Researcher: The target is a PqqD family protein from Candidatus Helarchaeota archaeon: MIIEDYALKPSHLGEKVGLNAAERTIFLKNEDGNVSEVLPLVYILWRKANGVNSLEDIIEYTIQRTQKKRDFVVKIVTDVFSNLKENKLIDI

The starting antibody Fv, numbered sequentially along each chain, is: VH: EVQLVESGGGLVQPGGSLRLSCAASGFTVSSYHMHWVRQAPGKGLEWVGALWKSGTTYYNSNLKSRFTISRDTSKNTVYLQMNSLRAEDTAVYYCARLKNDDDPYTKDYWGQGTLVTVSS VL: DIQMTQSPSSLSASVGDRVTITCRASESIDDELSWYQQKPGKAPKLLIYNAENLDSGVPSRFSGSGSGTDFTLTISSLQPEDFATYYCKQNSKAPYTFGQGTKVEIK

Here is the predicted structure of the unmutated complex.
């Protein structure tokens, strides 16, 4: 899935249900009860998807936080949200 | 182990200048946003400014004309240059690497502070 | 700049009391709100990040809630070591700003 409309306002689904400190990851459970293990950046972006922040807002937040070039950040953010949608962890 | 150690505080007359140092260990200062926070005796915390890892600086609106934040990566040290000092600049000055996102694995790190006293 | 207003400015309470401190932002900061504890002569210590998340090693009697403009720090059963000043801080938009602080005194 390719996300190209940055005015979209994604909403995260599911809940954080635990941490894996050994791997430095976070467990997210979707509404079907399936658990995904995600990296901290994925978790942060999932949290930012609150139905109010647009993808553009989330991209700008990520640029500010990482100080990486926009093209690099856009690729990461859109790939993360495509994966989260595949795992039923966002409504986009 | 992450540590931050401030130095360079002391007594200075109004109108004077002073440079504070924040020596970092356990991480590379250019890889993180670095902050200065101050606290006047008996008063609350006041954010002074920050140096982003990119080199971009941000300042408290009331201080930006007199204070400059910089770093020397070869010494792994962040600086606060304070000019045209006033009595109201009397404070303990903290250096910090602040947690500012939802990442459960990042942490706040603060130095012990260094006291700057501006008095005639 | 975003102004942060804490209430109350000070309070006195007994060990075991439930203590509530509030913080209001002059504009929405989403959940970009931290709570700090500071004891005399010490650097501030982070308690709560992103409004509701307990920092590592912080006792479970501390909790945070809120989003947008209105936020609350709660200590469910006050302990003697909780005598301190508490600050909220927004990190939604530079310049970052602190509340004026709430001094909690043990009766």
């Amino acid at each position: 899935m390719i996300i190209e409309d940055y005015a979209l306002k994604p909403s995260h689904l599911g809940e954080k249900v635990g941490l894996n400190a050994a791997e430095r990851t976070i467990f997210l459970k979707n509404e079907d009860g399936n658990v995904s293990e995600v990296l901290p950046l994925v978790y942060i972006l999932w949290r930012k998807a609150n139905g109010v922040n647009s993808l553009e807002d989330i991209i700008e937040y990520t640029i500010q936080r990482t100080q990486k070039k926009r093209d690099f950040v856009v690729k990461i953010v859109t790939d993360v949200f495509s994966n989260l949608k595949e795992n039923k962890l966002i409504d986009i | 182990e992450v540590q931050l150690v401030e130095s360079g505080g002391g007594l200075v007359q109004p109108g004077g200048s002073l440079r504070l140092s924040c020596a970092a260990s356990g991480f590379t200062v250019s890889s993180y946003h670095m902050h200065w926070v101050r606290q006047a005796p008996g008063k609350g915390l006041e954010w002074v400014g920050a140096l982003w890892k990119s080199g971009t600086t941000y300042y408290n609106s009331n201080l930006k004309s007199r204070f400059t934040i910089s770093r020397d990566t070869s010494k792994n040290t962040v600086y606060l240059q304070m000019n045209s000092l006033r009595a109201e600049d009397t404070a303990v000055y903290y250096c910090a690497r602040l947690k500012n996102d939802d990442d459960p694995y990042t942490k706040d790190y603060w130095g012990q502070g260094t006291l700057v006293t501006v008095s005639s | 700049d975003i102004q942060m207003t804490q209430s109350p400015s000070s309070l006195s309470a007994s060990v075991g009391d439930r203590v509530t401190i509030t913080c209001r932002a002059s504009e929405s900061i989403d959940d970009e709100l931290s709570w700090y504890q500071q004891k005399p002569g010490k650097a501030p210590k982070l308690l709560i990040y992103n409004a509701e998340n307990l920092d590592s090693g912080v006792p479970s009697r501390f909790s945070g809630s809120g989003s947008g403009t209105d936020f609350t720090l709660t200590i469910s059963s006050l302990q003697p070591e909780d005598f301190a000043t508490y600050y909220c801080k927004q990190n939604s938009k530079a310049p970052y700003t602190f509340g004026q602080g709430t001094k909690v005194e043990i009766k």

Modeller: Every structure and binding effect discussed here is computed rather than measured.

Researcher: The first round changes VL Asn50 to Glu and VL Asn53 to Glu. Both sit in CDR-L2 and only graze target Arg47. What happens?

Modeller: There is a large predicted loss against the starting design, which remains our reference, the best design so far. No reliable binding pose emerges. VL Asp31 and Glu52 already pair with that arginine, so more negative charge may crowd an acidic patch.

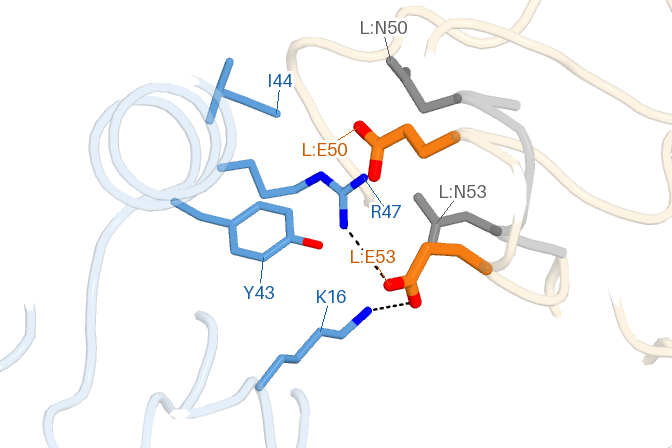
VL Asn50 to Glu and Asn53 to Glu near target Tyr43 and Arg47, with old side chains gray, new ones orange and target residues blue. The close-ups each come from a single predicted structure, whose polar contacts are dashed; the text counts only contacts that most of the models share.

Researcher: What about VH Trp52 to Asn with VH Asp101 to Phe? The CDR-H2 tryptophan rests against target Gln67, and the CDR-H3 aspartate against target Ile44.

Modeller: The calculation strongly disfavors the pair and cannot place the antibody with confidence. Losing a broad ring at one site or adding one at the other could be responsible.

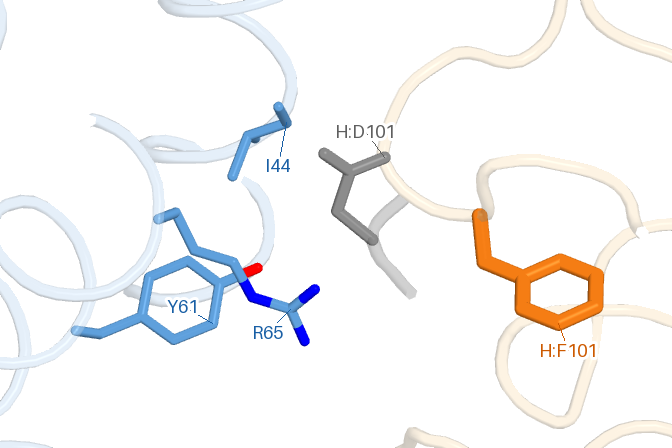
VH Asp101 to Phe beside target Ile44, Tyr61 and Arg65.

Researcher: And VH Trp52 to Leu alone, replacing that ring against target Gln67?

Modeller: Predicted affinity is much lower, and the new contacts are uncertain. Leucine is still hydrophobic, which suggests that the site needs tryptophan's size or flat face, a good surface for a glutamine to lie along.

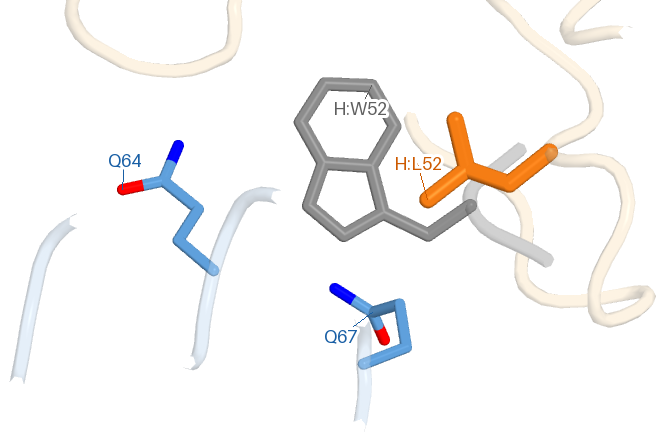
VH Trp52 to Leu with target Gln64 and Gln67.

Researcher: Also in CDR-H2, take VH Lys53 to Phe and VH Thr56 to Asn. The lysine brushes target Arg65 and Thr66, while the threonine just reaches target Gln67.

Modeller: The predicted effect is negative. The phenylalanine packs against target Thr66 and the asparagine hydrogen-bonds to target Gln67. However, VH Asp101 and Asp103 lose their packing with target Ile44, and VL Glu52 loses its salt bridge to target Arg47. The local additions seem to cost more elsewhere than they bring.

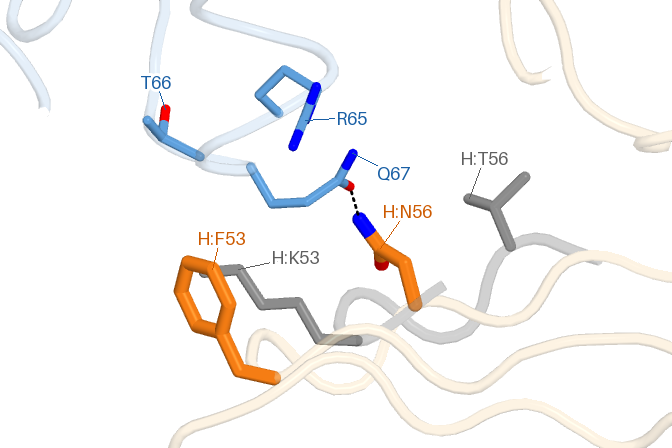
VH Lys53 to Phe and Thr56 to Asn near target Arg65, Thr66 and Gln67.

Researcher: The next round makes VH Asp102 to Gly and VH Tyr105 to Arg. What do these CDR-H3 positions do?

Modeller: The aspartate lies against target Tyr43 and forms a salt bridge with target Arg47. The tyrosine contacts target Ala21, Arg24, Thr25 and Ile26, and hydrogen-bonds to the target backbone at Asn20 and Thr25. Replacing both gives a large predicted loss, with no dependable pose. Removing a charge pair and an aromatic surface together probably weakens the loop's hold.

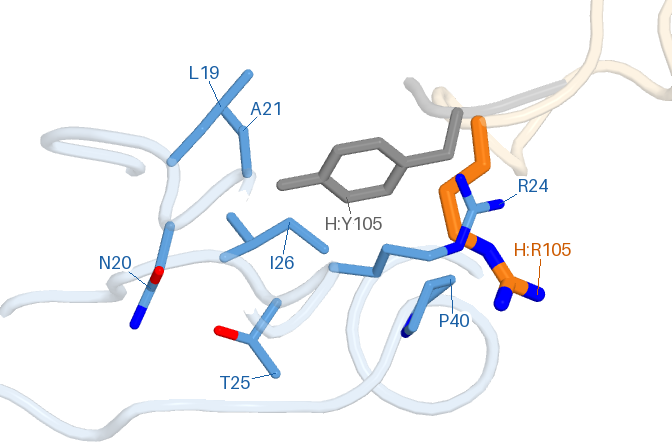
VH Tyr105 to Arg, overlaid on the reference pose, near target Asn20, Arg24, Thr25 and Ile26.

Researcher: Suppose VH Asp102 to Tyr comes with VL Tyr96 to Leu. The first replaces that partner of target Arg47, while the second, in CDR-L3, replaces a residue with no consistent target contact.

Modeller: This is expected to reduce affinity, and the binding geometry is unresolved. Tyrosine can stack on arginine but cannot supply the salt bridge. That is a plausible cause, though the VL mutation may also matter.

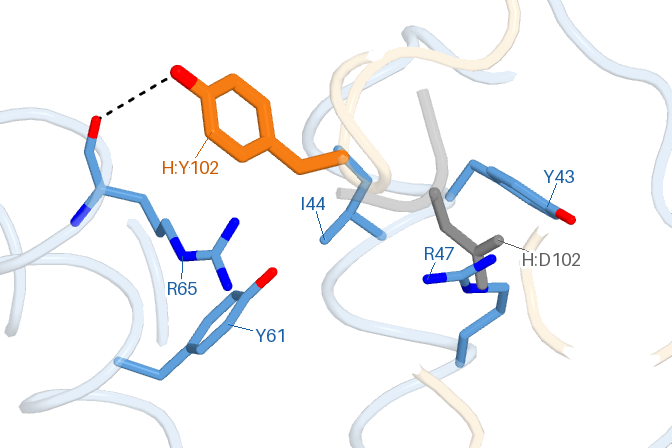
VH Asp102 to Tyr among target Tyr43, Ile44 and Arg47.

Researcher: How do VH His33 to Gln and VL Asp31 to Tyr fare? The CDR-H1 histidine hydrogen-bonds to the backbone of target Arg65, and the CDR-L1 aspartate pairs with target Arg47.

Modeller: Together they have a strongly negative predicted effect. Two polar links are at risk, but without a trustworthy model of the complex, the cause stays open.

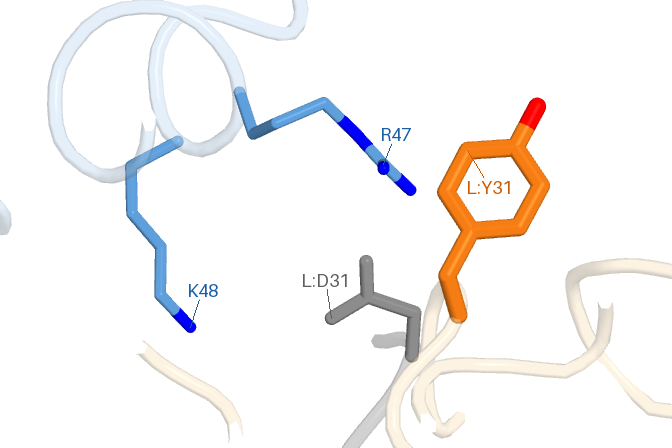
VL Asp31 to Tyr beside target Arg47 and Lys48.

Researcher: What if the only mutation is VH His33 to Ala, at that same backbone contact?

Modeller: Predicted affinity falls sharply, and the antibody's placement is unclear. Alanine's side chain cannot make the hydrogen bond. Since the variant with polar glutamine also does poorly, the ring's shape may matter too, although that round includes a second mutation.

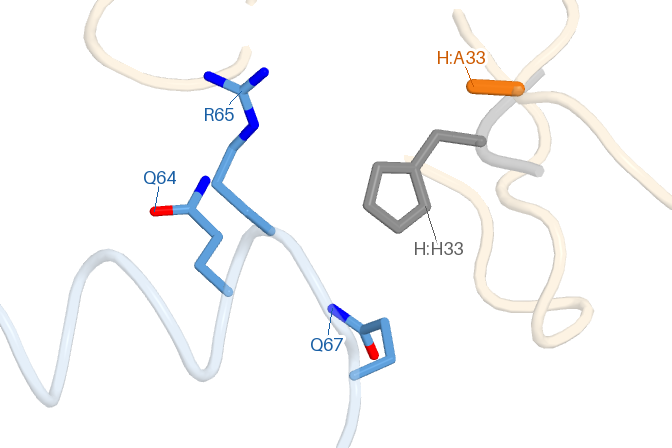
VH His33 to Ala near target Gln64, Arg65 and Gln67.

Researcher: Back in CDR-H3, consider VH Asp101 to Ser, against target Ile44, with VH Tyr105 to Pro, in the patch around target Ile26.

Modeller: The combination is heavily disfavored by the calculation, which yields no convincing pose. Proline removes the aromatic ring and restricts the backbone, so it may distort the loop. The serine's share cannot be separated out.

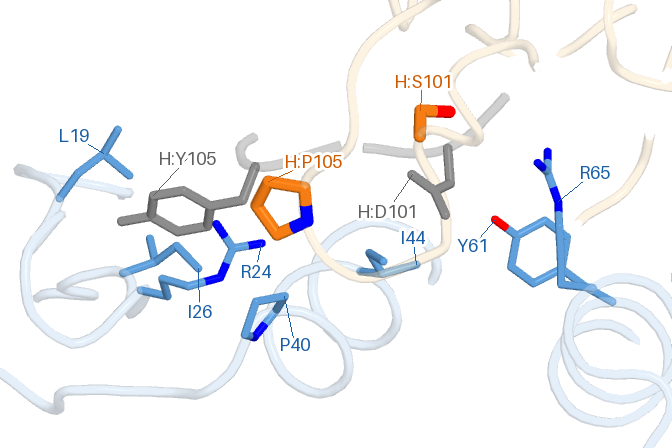
VH Tyr105 to Pro and Asp101 to Ser, overlaid on the reference pose, with target Arg24, Ile26, Ile44 and Arg65.

Researcher: VH Asp103 lies against target Pro40 and Ile44. What does VH Asp103 to Leu do?

Modeller: It brings a large predicted loss and leaves the contacts undefined. Leucine looks suited to those nonpolar helix residues, so the neighbors do not explain the result. Perhaps the loop needs a compact polar side chain to keep its shape.

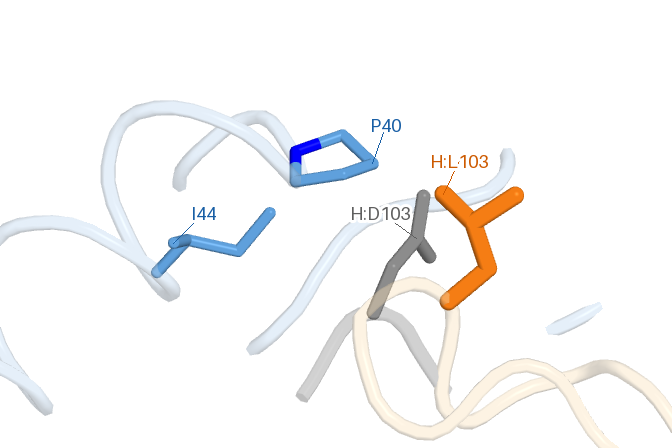
VH Asp103 to Leu beside target Pro40 and Ile44.

Researcher: Next come VH Asn100 to Val and VH Asp103 to Asn. Position 103 has the contacts just described, while VH Asn100 lies against target Arg65 and hydrogen-bonds to it through both backbone and side chain.

Modeller: This is a predicted gain, and both mutations enter the reference. VH Asn103 keeps the packing with target Pro40 and Ile44. VH Val100 makes no persistent contact, and VL Asp31 loses its bridge to target Arg47, so the contacts do not explain the gain. A neutral amide may be cheaper to bury than an acid, but neither mutation can be credited alone.

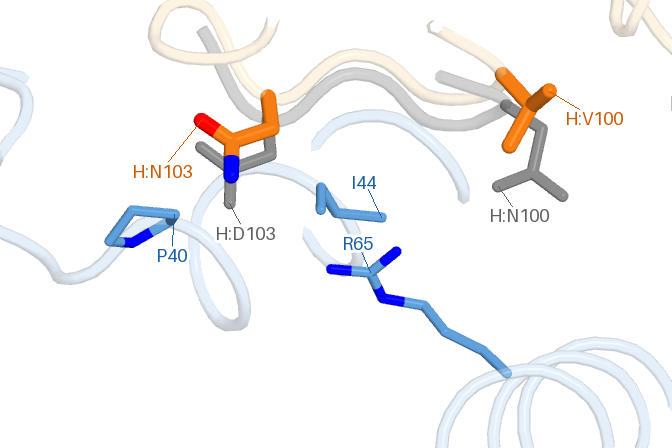
VH Asp103 to Asn and Asn100 to Val with target Pro40, Ile44 and Arg65.

Researcher: From that reference, what about VH Asn103 to Leu, still facing target Pro40 and Ile44?

Modeller: It is expected to reduce affinity greatly, and no pose is well supported. Leucine now fares poorly in place of both aspartate and asparagine, strengthening the inference that small size or polarity matters here.

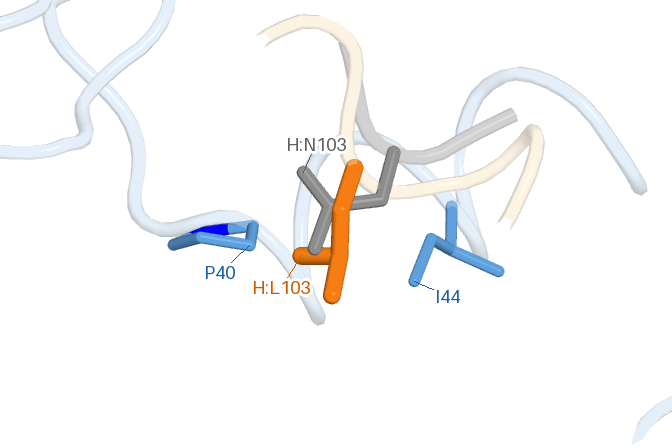
VH Asn103 to Leu next to target Pro40 and Ile44.

Researcher: Another round pairs VH Asp101 to Leu with VH Pro104 to Leu. The aspartate touches target Ile44, and the proline nestles against target Leu19, Ile26 and Tyr43.

Modeller: Predicted affinity is far lower, with the arrangement of the complex in doubt. Proline may both fit that hydrophobic patch and stiffen CDR-H3, though losing the acid could also contribute.

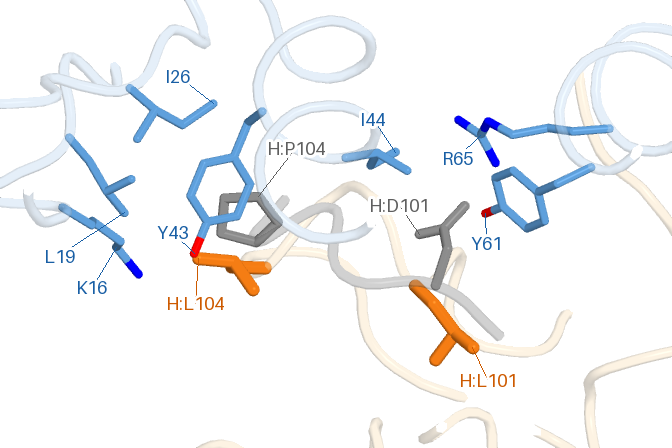
VH Pro104 to Leu and Asp101 to Leu, overlaid on the reference pose, near target Leu19, Ile26, Tyr43 and Ile44.

Researcher: And VH Tyr105 to Phe? In this reference the tyrosine contacts target Leu19, Ala21, Arg24, Thr25 and Ile26, and retains its hydrogen bonds to the target backbone.

Modeller: Predicted affinity is essentially unchanged, and the reference keeps tyrosine. Phenylalanine gives up the hydrogen bonds and target Ala21, holds the other packing and adds target Pro40. The ring therefore seems more important than the hydroxyl.

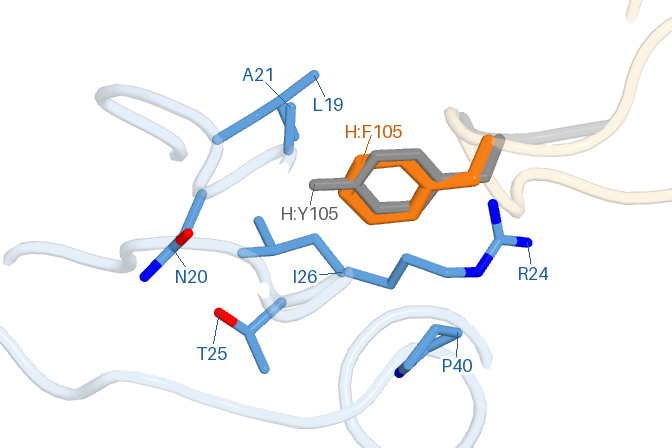
VH Tyr105 to Phe among target Leu19, Arg24, Thr25, Ile26 and Pro40.

Researcher: What follows from VH Thr56 to Ser with VH Asp101 to Leu? The threonine skims target Gln67, and the aspartate still meets target Ile44.

Modeller: A large predicted loss follows, without a credible pose. Every variant replacing VH Asp101 does poorly, which points toward that aspartate, but each carries another mutation too.

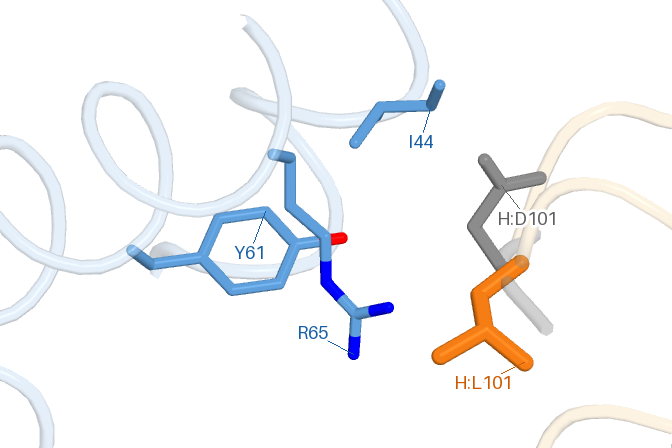
VH Asp101 to Leu beside target Ile44, Tyr61 and Arg65.

Researcher: How about VH Asp102 to Glu? The aspartate lies against target Arg47 and forms a salt bridge with it.

Modeller: The mutation is expected to enhance affinity, and it joins the reference. Glutamate keeps both interactions, so no new contact at this position accounts for the gain. Its extra methylene may let the charges meet with less strain.

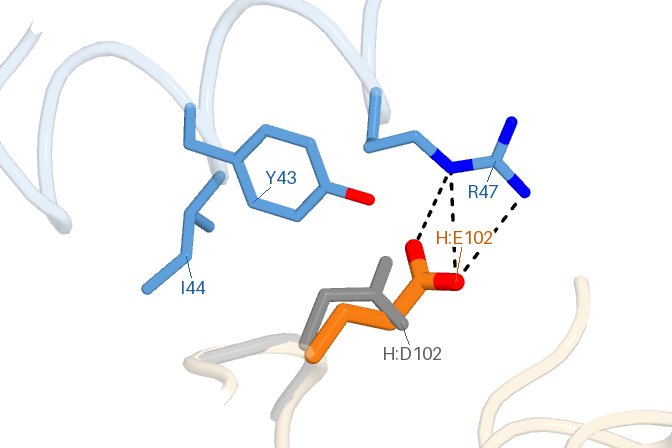
VH Asp102 to Glu with target Tyr43, Ile44 and Arg47.

Researcher: Now take VH Val100 to Glu and VH Tyr105 to Leu. The valine has only a glancing contact with target Arg65, while the tyrosine covers the patch around target Leu19 and Ile26.

Modeller: The calculation strongly disfavors them, and the new contacts cannot be assigned. Given that phenylalanine is tolerated, leucine may lack the flat surface this patch needs. The added acid could carry its own cost.

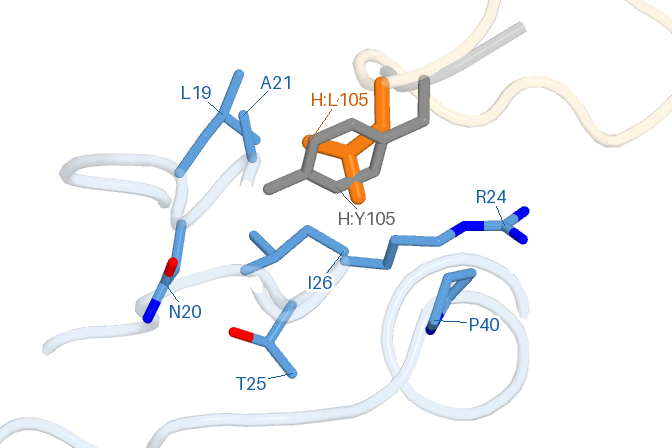
VH Tyr105 to Leu near target Leu19, Arg24, Thr25 and Ile26.

Researcher: What does VL Asp31 to Ser do? In the current reference, this aspartate forms a salt bridge with target Lys48.

Modeller: The predicted effect is strongly negative, so aspartate stays. Serine makes no lasting target contact, probably because it is too short and lacks the charge to engage the lysine. A need for an acid also fits the earlier tyrosine variant here.

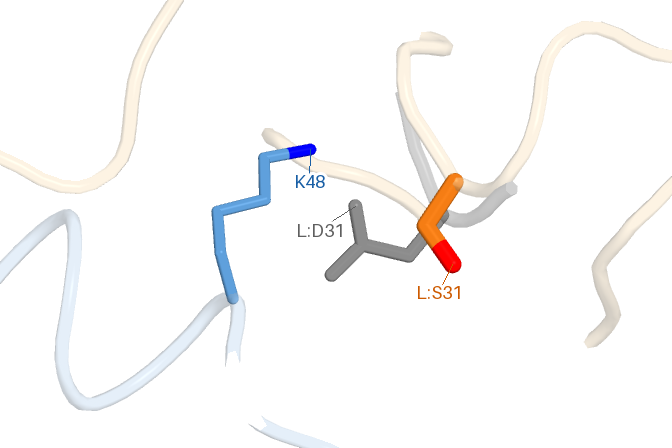
VL Asp31 to Ser beside target Lys48.

Researcher: Which design comes out best overall?

Modeller: The one carrying VH Asn100 to Val, VH Asp102 to Glu and VH Asp103 to Asn. Its predicted affinity is much higher than the starting design's, and its interface is modelled with confidence. Its sequence is: VH: EVQLVESGGGLVQPGGSLRLSCAASGFTVSSYHMHWVRQAPGKGLEWVGALWKSGTTYYNSNLKSRFTISRDTSKNTVYLQMNSLRAEDTAVYYCARLKVDENPYTKDYWGQGTLVTVSS VL: DIQMTQSPSSLSASVGDRVTITCRASESIDDELSWYQQKPGKAPKLLIYNAENLDSGVPSRFSGSGSGTDFTLTISSLQPEDFATYYCKQNSKAPYTFGQGTKVEIK

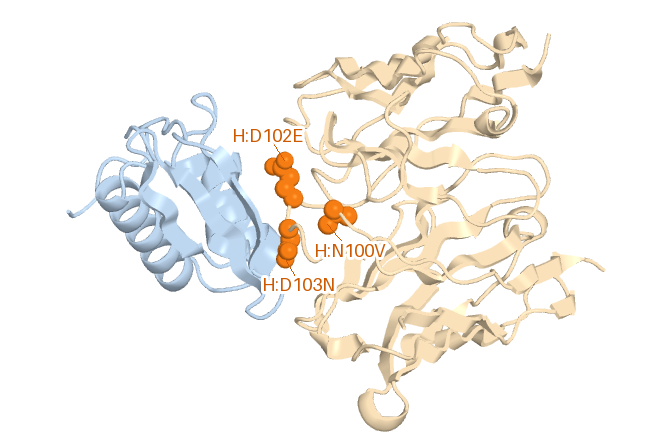
The whole final complex, with the target pale blue, the binder pale orange and side chains that differ from the start as orange spheres.

Researcher: So what does this target want from a binder?

Modeller: The predictions favor acids facing the basic residues on its helices. In the final model, VH Asp101 pairs with target Arg65, VH Glu102 with target Arg47, and VL Asp30, Asp31 and Glu32 with target Lys48. They also favor rings for packing: VH Trp52 against target Gln67, and tyrosine or phenylalanine at VH 105 against target Leu19 and Ile26. VH Pro104 shares that patch, though its role is never isolated. VH 103 appears best kept small and polar beside target Pro40, and VH His33 is worth retaining.

They disfavor leucine in place of VH Trp52 or at VH 103, removing the acid at VL 31, and adding glutamates at VL 50 and 53 together. Overall, they favor modest adjustments of reach and polarity in CDR-H3 that preserve its rings and its salt bridges.